Tuning a minibinder against an ABC system middle component

The target is the middle component of a three-component ABC system from Campylobacterales, or possibly one domain of it.

Target sequence: MNDTYNNIGISIVGFLSIIRFFDEIEYSKSLLINPILLHNKTVTYLKSRTTKPKGIEDLITSKIELFFDFNKRYYSFLELSINTIIIAQKMNFITLQNSKIIPIKEQIDKFDFSNESLGTRAINIIQASEKLSVLLKQENTDSLYFTLRIEI

Starting binder: ESSAEALAAAFGLDEEIIENMDDDEFEELVEKFVKKLKKKLPKEEAKIISKILKRFGKAKNKKARKKFYKFLKLIDND

Folding the sequences together gives this model.
Amino acid sequence: MNDTYNNIGISIVGFLSIIRFFDEIEYSKSLLINPILLHNKTVTYLKSRTTKPKGIEDLITSKIELFFDFNKRYYSFLELSINTIIIAQKMNFITLQNSKIIPIKEQIDKFDFSNESLGTRAINIIQASEKLSVLLKQENTDSLYFTLRIEI
Amino acid sequence: ESSAEALAAAFGLDEEIIENMDDDEFEELVEKFVKKLKKKLPKEEAKIISKILKRFGKAKNKKARKKFYKFLKLIDND
Repeated sequence: MNDTYNNIGISIVGFLSIIRFFDEIEYSKSLLINPILLHNKTVTYLKSRTTKPKGIEDLITSKIELFFDFNKRYYSFLELSINTIIIAQKMNFITLQNSKIIPIKEQIDKFDFSNESLGTRAINIIQASEKLSVLLKQENTDSLYFTLRIEI
Repeated sequence: ESSAEALAAAFGLDEEIIENMDDDEFEELVEKFVKKLKKKLPKEEAKIISKILKRFGKAKNKKARKKFYKFLKLIDND
């Protein structure tokens, strides 16, 4: 599941494209970003203008094949996700406060999410990111882990 | 082994030492950090993060071990 072309660069793009919509985000919730946004088929589905899932459960039931092995996919991305948090902190995109990840909006705003030079994969991820951010905000982290059937 | 435990408690461990630590010693280090994190994190977040870290503490993947230690230190310095 974890592929060699899932590198730190694309992971940072996915991470920033989500957390820019949060005032704060739990560590555990942020670990859900990569297994969803670095899965090309899921991004292709989410970015479509006709795709309007009401919640994570609705997304899963609408496209069950995208989530068949999600538990395995979650853990295969875990190392990359953790490294992304470390690097984002080093690059001053986030700070840690009150046991949460706090986006540094001024710094993230310097990133041009509309830059066509980022490449097709990054553009697709960015196009799917707002819908995913809404879905992640709708539920508590523990409910998301349960619905996604992540084995803790 | 006891010397590795002393180094783990010293908070600024050499990454090479962490990568080459005995699997049982690394698991014990992770358990110590998990106990510390349970005091800092909200209850439900602590439950999830603790179990993820313990799972990786049991992993035999020595390359990932350095990254998990850096993450533990990042959370601990919060």

Every structure and binding effect described here was computed, and none was measured.

With the starting binder as the baseline, K70L+N77L raised predicted affinity by a wide margin. Both swaps sat in the binder's fifth helix. Lys70 had been near the target's Lys90, a like charge, whereas Leu70 packed against the target's Glu79 and Ile82. Asn77 had no steady partner, but Leu77 reached the target's Ile86 and Leu96. Less repulsion and more buried nonpolar surface could explain the gain, though this mutant could not divide the credit between the swaps. It became the current lead.

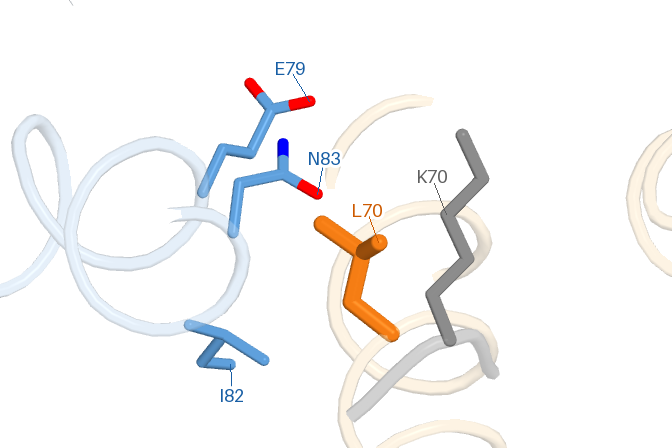
K70L beside the target's Glu79, Ile82 and Asn83, with the old side chain in gray, the new one in orange and target residues in blue. Only one of the repeated predictions is pictured each time, with dashes for its possible hydrogen bonds; some don't hold up in repeat predictions, and the text doesn't count them.

The effect of I48S on modelled binding was strongly negative. In the binder's fourth helix, Ile48 had nestled among the target's Ser28, Thr141, Asp142 and Tyr145. With serine there, the binder could not be placed reliably at all. A small polar side chain presumably left too much of that space unfilled.

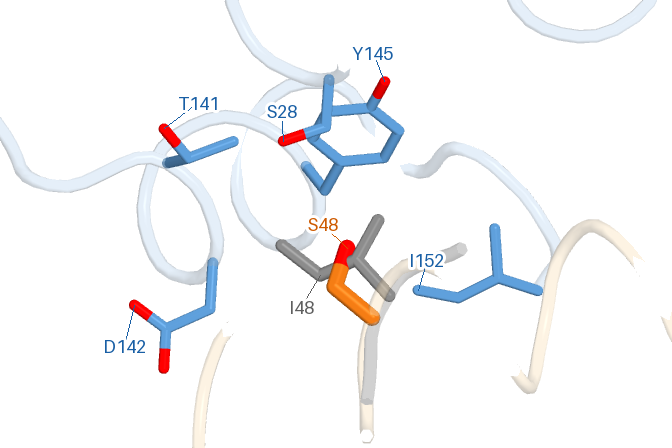
I48S laid onto the lead's pose, with the target's Ser28, Thr141, Asp142 and Tyr145.

L41A+I52K was predicted to weaken binding greatly. The binder's loop residue Leu41 had rested on the target's Ser99, and Ile52, in the fourth helix, on the target's Ile152. The mutant had no dependable binding position. Trimming one hydrophobic side chain and putting a charge in place of another could each have done harm.

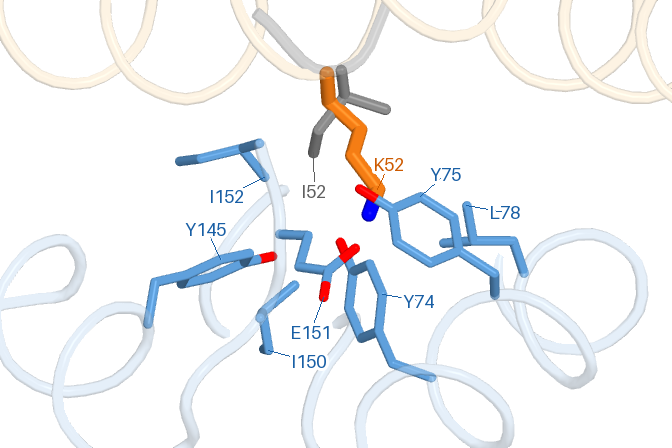
I52K laid onto the lead's pose, near the target's Tyr75, Leu78, Tyr145 and Ile152.

Per the model, L70N lowered affinity sharply. Leucine's packing against the target's Glu79 and Ile82 disappeared, and asparagine found nothing lasting in its place. Farther away, the binder's Ile52 lost touch with the target's Ile152. The two side chains are similar in size, so this single swap suggested that nonpolar character mattered at position 70.

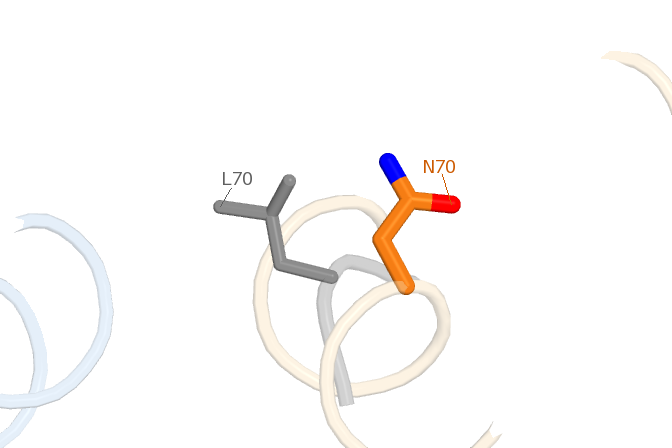
L70N, with no target residue close enough to be drawn.

Against the current lead, L74R cut predicted affinity severely. Leu74, in the binder's fifth helix, had sat against the target's Tyr27, Ile82 and Ile85, and the arginine mutant yielded no trustworthy complex. That greasy patch likely offered nothing to repay the cost of burying a positive charge.

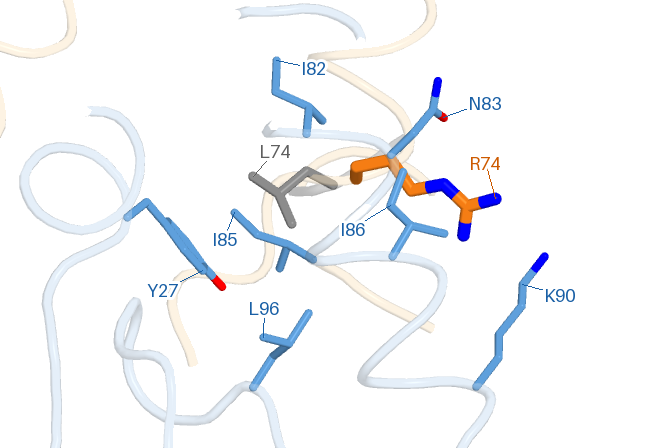
L74R laid onto the lead's pose, among the target's Tyr27, Ile82, Ile85 and Ile86.

The computed effect of I48V on binding was heavily negative. Valine kept isoleucine's contacts with the target's Ser28 and Tyr145 but no longer reached Thr141 or Asp142. It is only one carbon smaller, so together with the serine result, this implied that position 48 needed isoleucine's full reach, and that being hydrophobic was not enough.

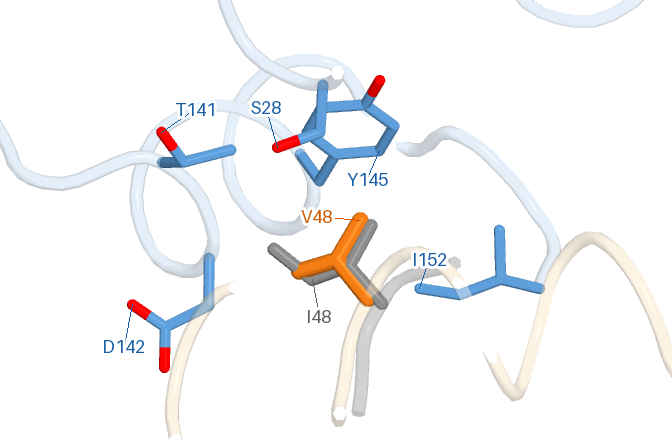
I48V with the target's Ser28, Thr141, Asp142 and Tyr145.

K66Y+D78H weakened modelled binding substantially. Lys66, in the binder's fifth helix, had formed a salt bridge with the target's Glu79. Asp78, at the binder's tail, had hydrogen-bonded to the target's Tyr27 and Ser99. Neither replacement held a steady contact. Losing polar anchors at both ends of this stretch was a plausible cause, with the share of each unknown.

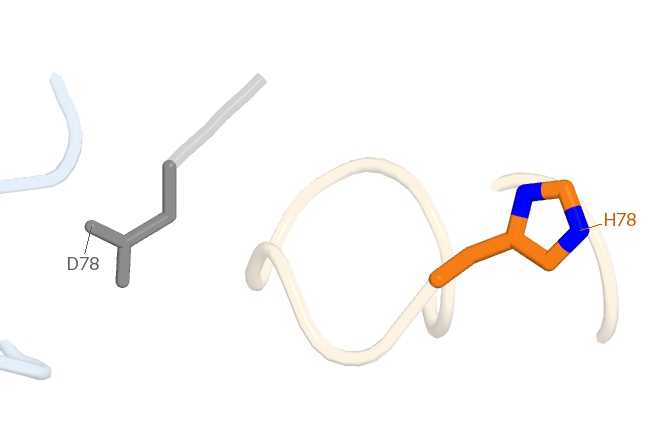
D78H, with no target residue near enough to appear.

According to the model, K67I boosted affinity a great deal. Lys67, in the binder's fifth helix, had packed on the target's Leu78 and hydrogen-bonded to the backbone of its Tyr75. Isoleucine gave up that bond, kept Leu78 and added packing against the target's Glu79. The site seemed to prefer a compact nonpolar group to a flexible, charged one that is costly to strip of water. This mutant became the current lead, carrying K70L and N77L with it.

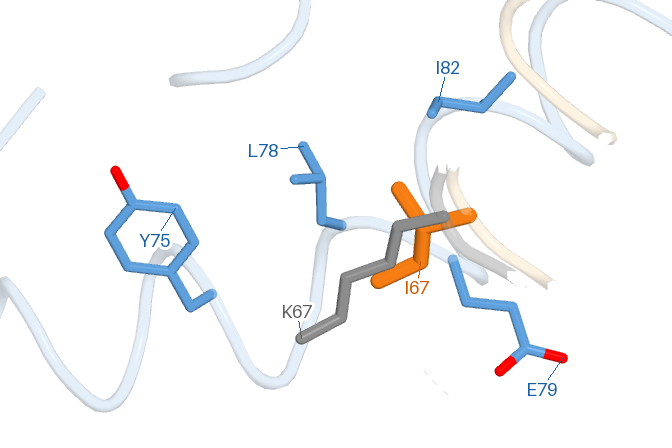
K67I with the target's Tyr75, Leu78, Glu79 and Ile82.

Relative to the new lead, A59M lowered predicted affinity. Neither alanine nor methionine at this spot in the binder's fourth helix touched the target consistently, so the contacts did not explain the drop.

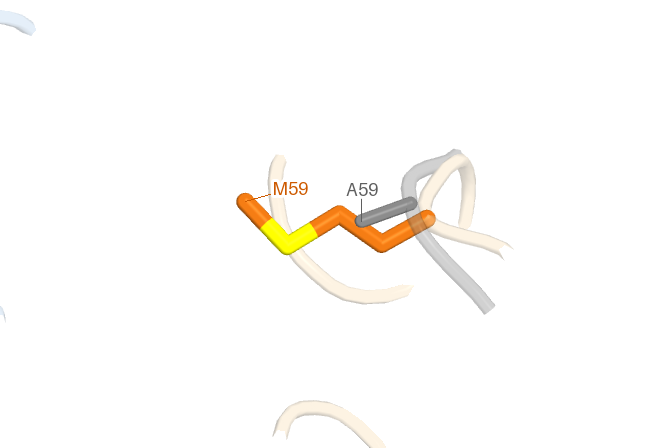
A59M, with no target residue within drawing range.

The effect of P42L+F71L on predicted binding was strongly negative. In the binder's loop, Pro42 had only grazed the target's Asn98 and Ser99, while leucine packed on both and made a backbone hydrogen bond to Ser99. In the fifth helix, however, Phe71 had spanned the target's Leu31 and Ile82, and leucine reached only Ile82. The missing ring may have outweighed the new contacts, but removing proline could also have loosened the loop.

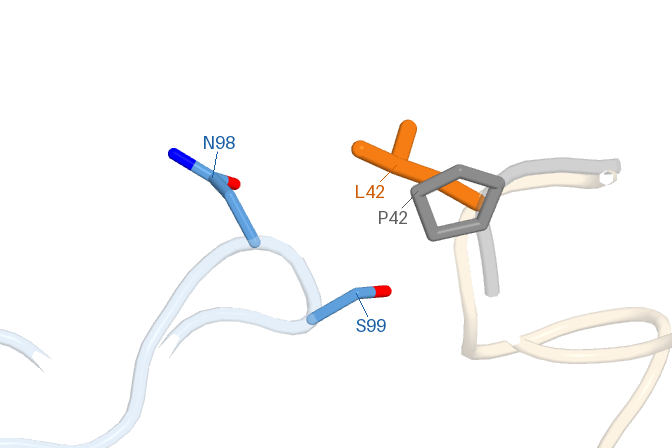
P42L beside the target's Asn98 and Ser99.

D22E left computed binding essentially unchanged, and the current lead stayed. This binder loop position had no steady target contact with either residue, and the swap preserved the charge, so there was probably little to disturb.

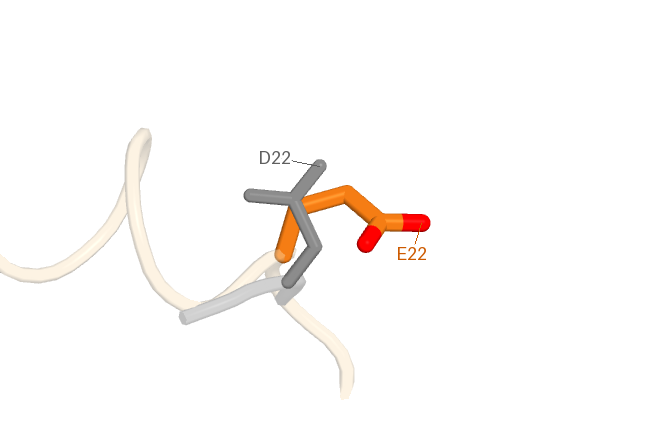
D22E, with no target residue close enough to show.

Per the model, R55N lowered affinity steeply. From the binder's fourth helix, Arg55 had lain against the target's Tyr75, formed a salt bridge with its Glu151 and hydrogen-bonded to that residue's backbone. Asparagine merely brushed the area, apparently lacking both the length and the charge to do the same job.

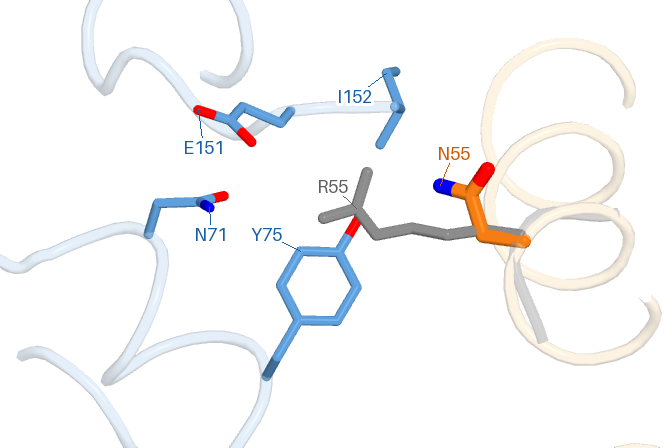
R55N with the target's Asn71, Tyr75, Glu151 and Ile152.

With the current lead as the baseline, L70G brought a large fall in predicted affinity. Leu70 had covered the target's Glu79, Ile82 and Asn83, whereas glycine made only glancing contact with Ile82 and Ile86. The binder's Lys66 also lost its salt bridge. As with asparagine, lost nonpolar packing was the likely cause, and glycine may have destabilized the helix too.

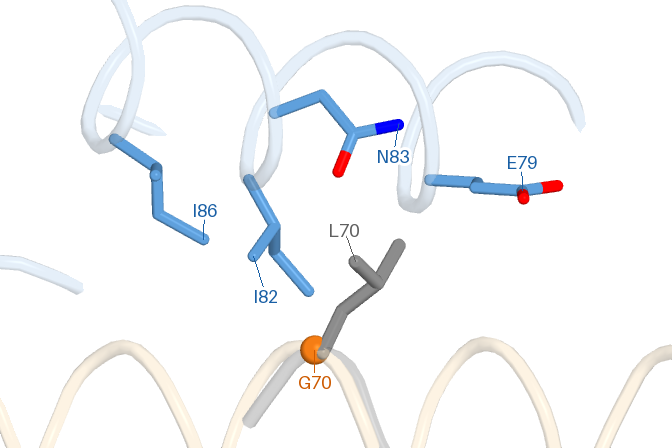
L70G with the target's Glu79, Ile82, Asn83 and Ile86.

The modelled effect of L77P on binding was about neutral, and it was not carried forward. Leucine's packing on the target's Ile86 and Leu96 vanished, while the binder's Lys40 gained a backbone hydrogen bond to the target's Ser99. Such shifts may have compensated, and a proline so near the chain's end had little helix left to break. The result hinted that K70L had supplied more of the earlier gain than N77L.

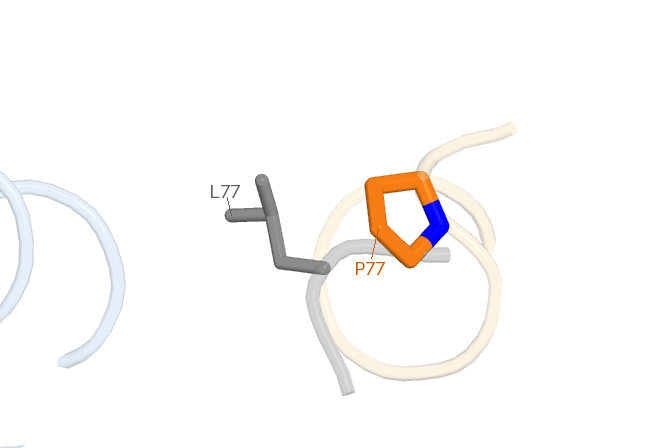
L77P, with no target residue near enough to be drawn.

K66T was predicted to weaken binding. Threonine still touched the target's Glu79 but could not form lysine's salt bridge with it. The tyrosine mutant had lost that bridge as well, which supported a role for positive charge at binder position 66.

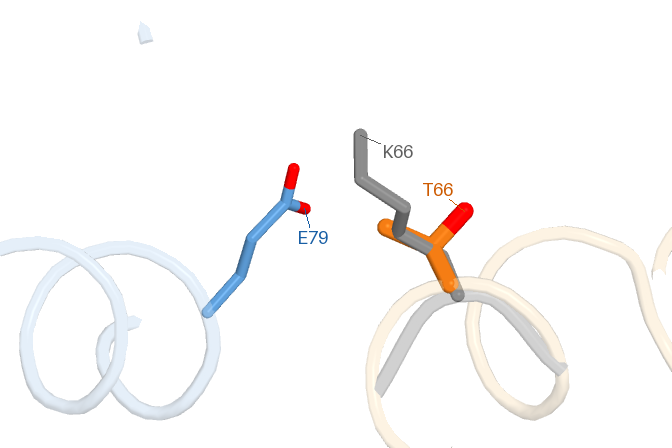
K66T beside the target's Glu79.

In the model, E45K lowered affinity drastically. Glu45, in the binder's fourth helix, sat near the target's Glu26, so reversing its charge might have looked attractive. But it also accepted hydrogen bonds from the backbone of the target's Tyr27 and Ser28, and from the Ser28 side chain. Lysine cannot accept those bonds, which probably explained why no convincing docked arrangement emerged.

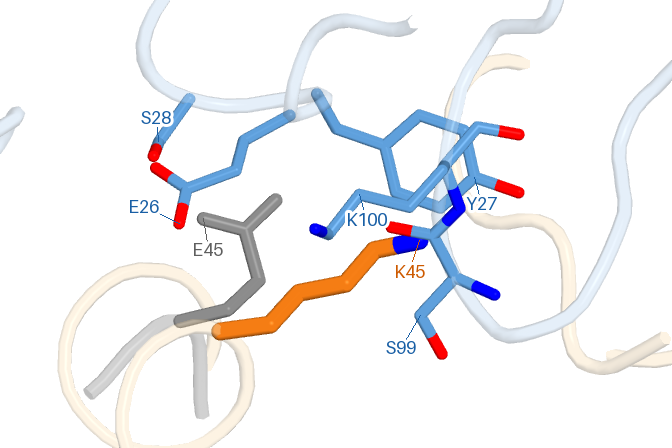
E45K laid onto the lead's pose, near the target's Glu26, Tyr27 and Ser28.

Compared with the current lead, L70Y+L77Y reduced predicted affinity greatly. The binder's Tyr70 kept leucine's partners on the target, Glu79, Ile82 and Asn83, and Tyr77 added the target's Gln89 to Ile86 and Leu96. Elsewhere, the binder's Arg55 lost its salt bridge and its Ile49 left the target's Tyr27. The local contacts did not explain the decline, although the bulkier rings may have nudged the binder out of place.

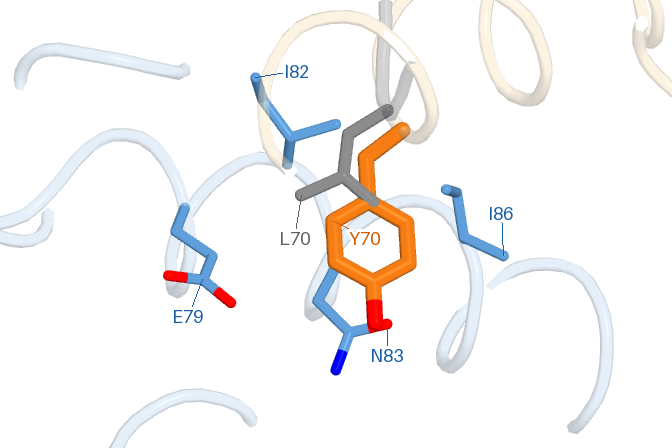
L70Y with the target's Glu79, Ile82, Asn83 and Ile86.

The best design overall was K67I+K70L+N77L, which had a confidently modelled interface and was predicted to bind far better than the starting binder.

Final binder: ESSAEALAAAFGLDEEIIENMDDDEFEELVEKFVKKLKKKLPKEEAKIISKILKRFGKAKNKKARKIFYLFLKLIDLD

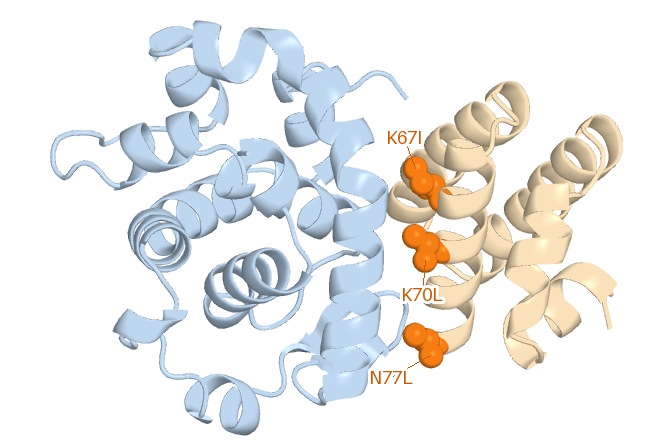
The whole final complex, with the target in pale blue, the binder in pale orange and the side chains that differ from the start as orange spheres.

For this target, the predictions favor a nonpolar face on the binder's fifth helix, laid along the target helix that runs through Leu78, Ile82 and Ile85. That means isoleucine at binder position 67, leucine at 70 and 74, and probably phenylalanine at 71, with position 77 more forgiving. On the fourth helix, they favor a full-sized isoleucine at 48 against the target's Tyr145, and possibly a hydrophobic residue at 52.

Around that core, the predictions favor specific charged partners from the binder: Glu45 to accept hydrogen bonds from the target's Tyr27 and Ser28, Arg55 to reach its Glu151, and Lys66 to pair with its Glu79. The binder's Asp78 also looks worth keeping, though it was never changed alone. They argue against shrinking the core side chains, putting polar or charged groups among them, installing tyrosines at both 70 and 77, or reversing a charge without first checking its hydrogen bonds.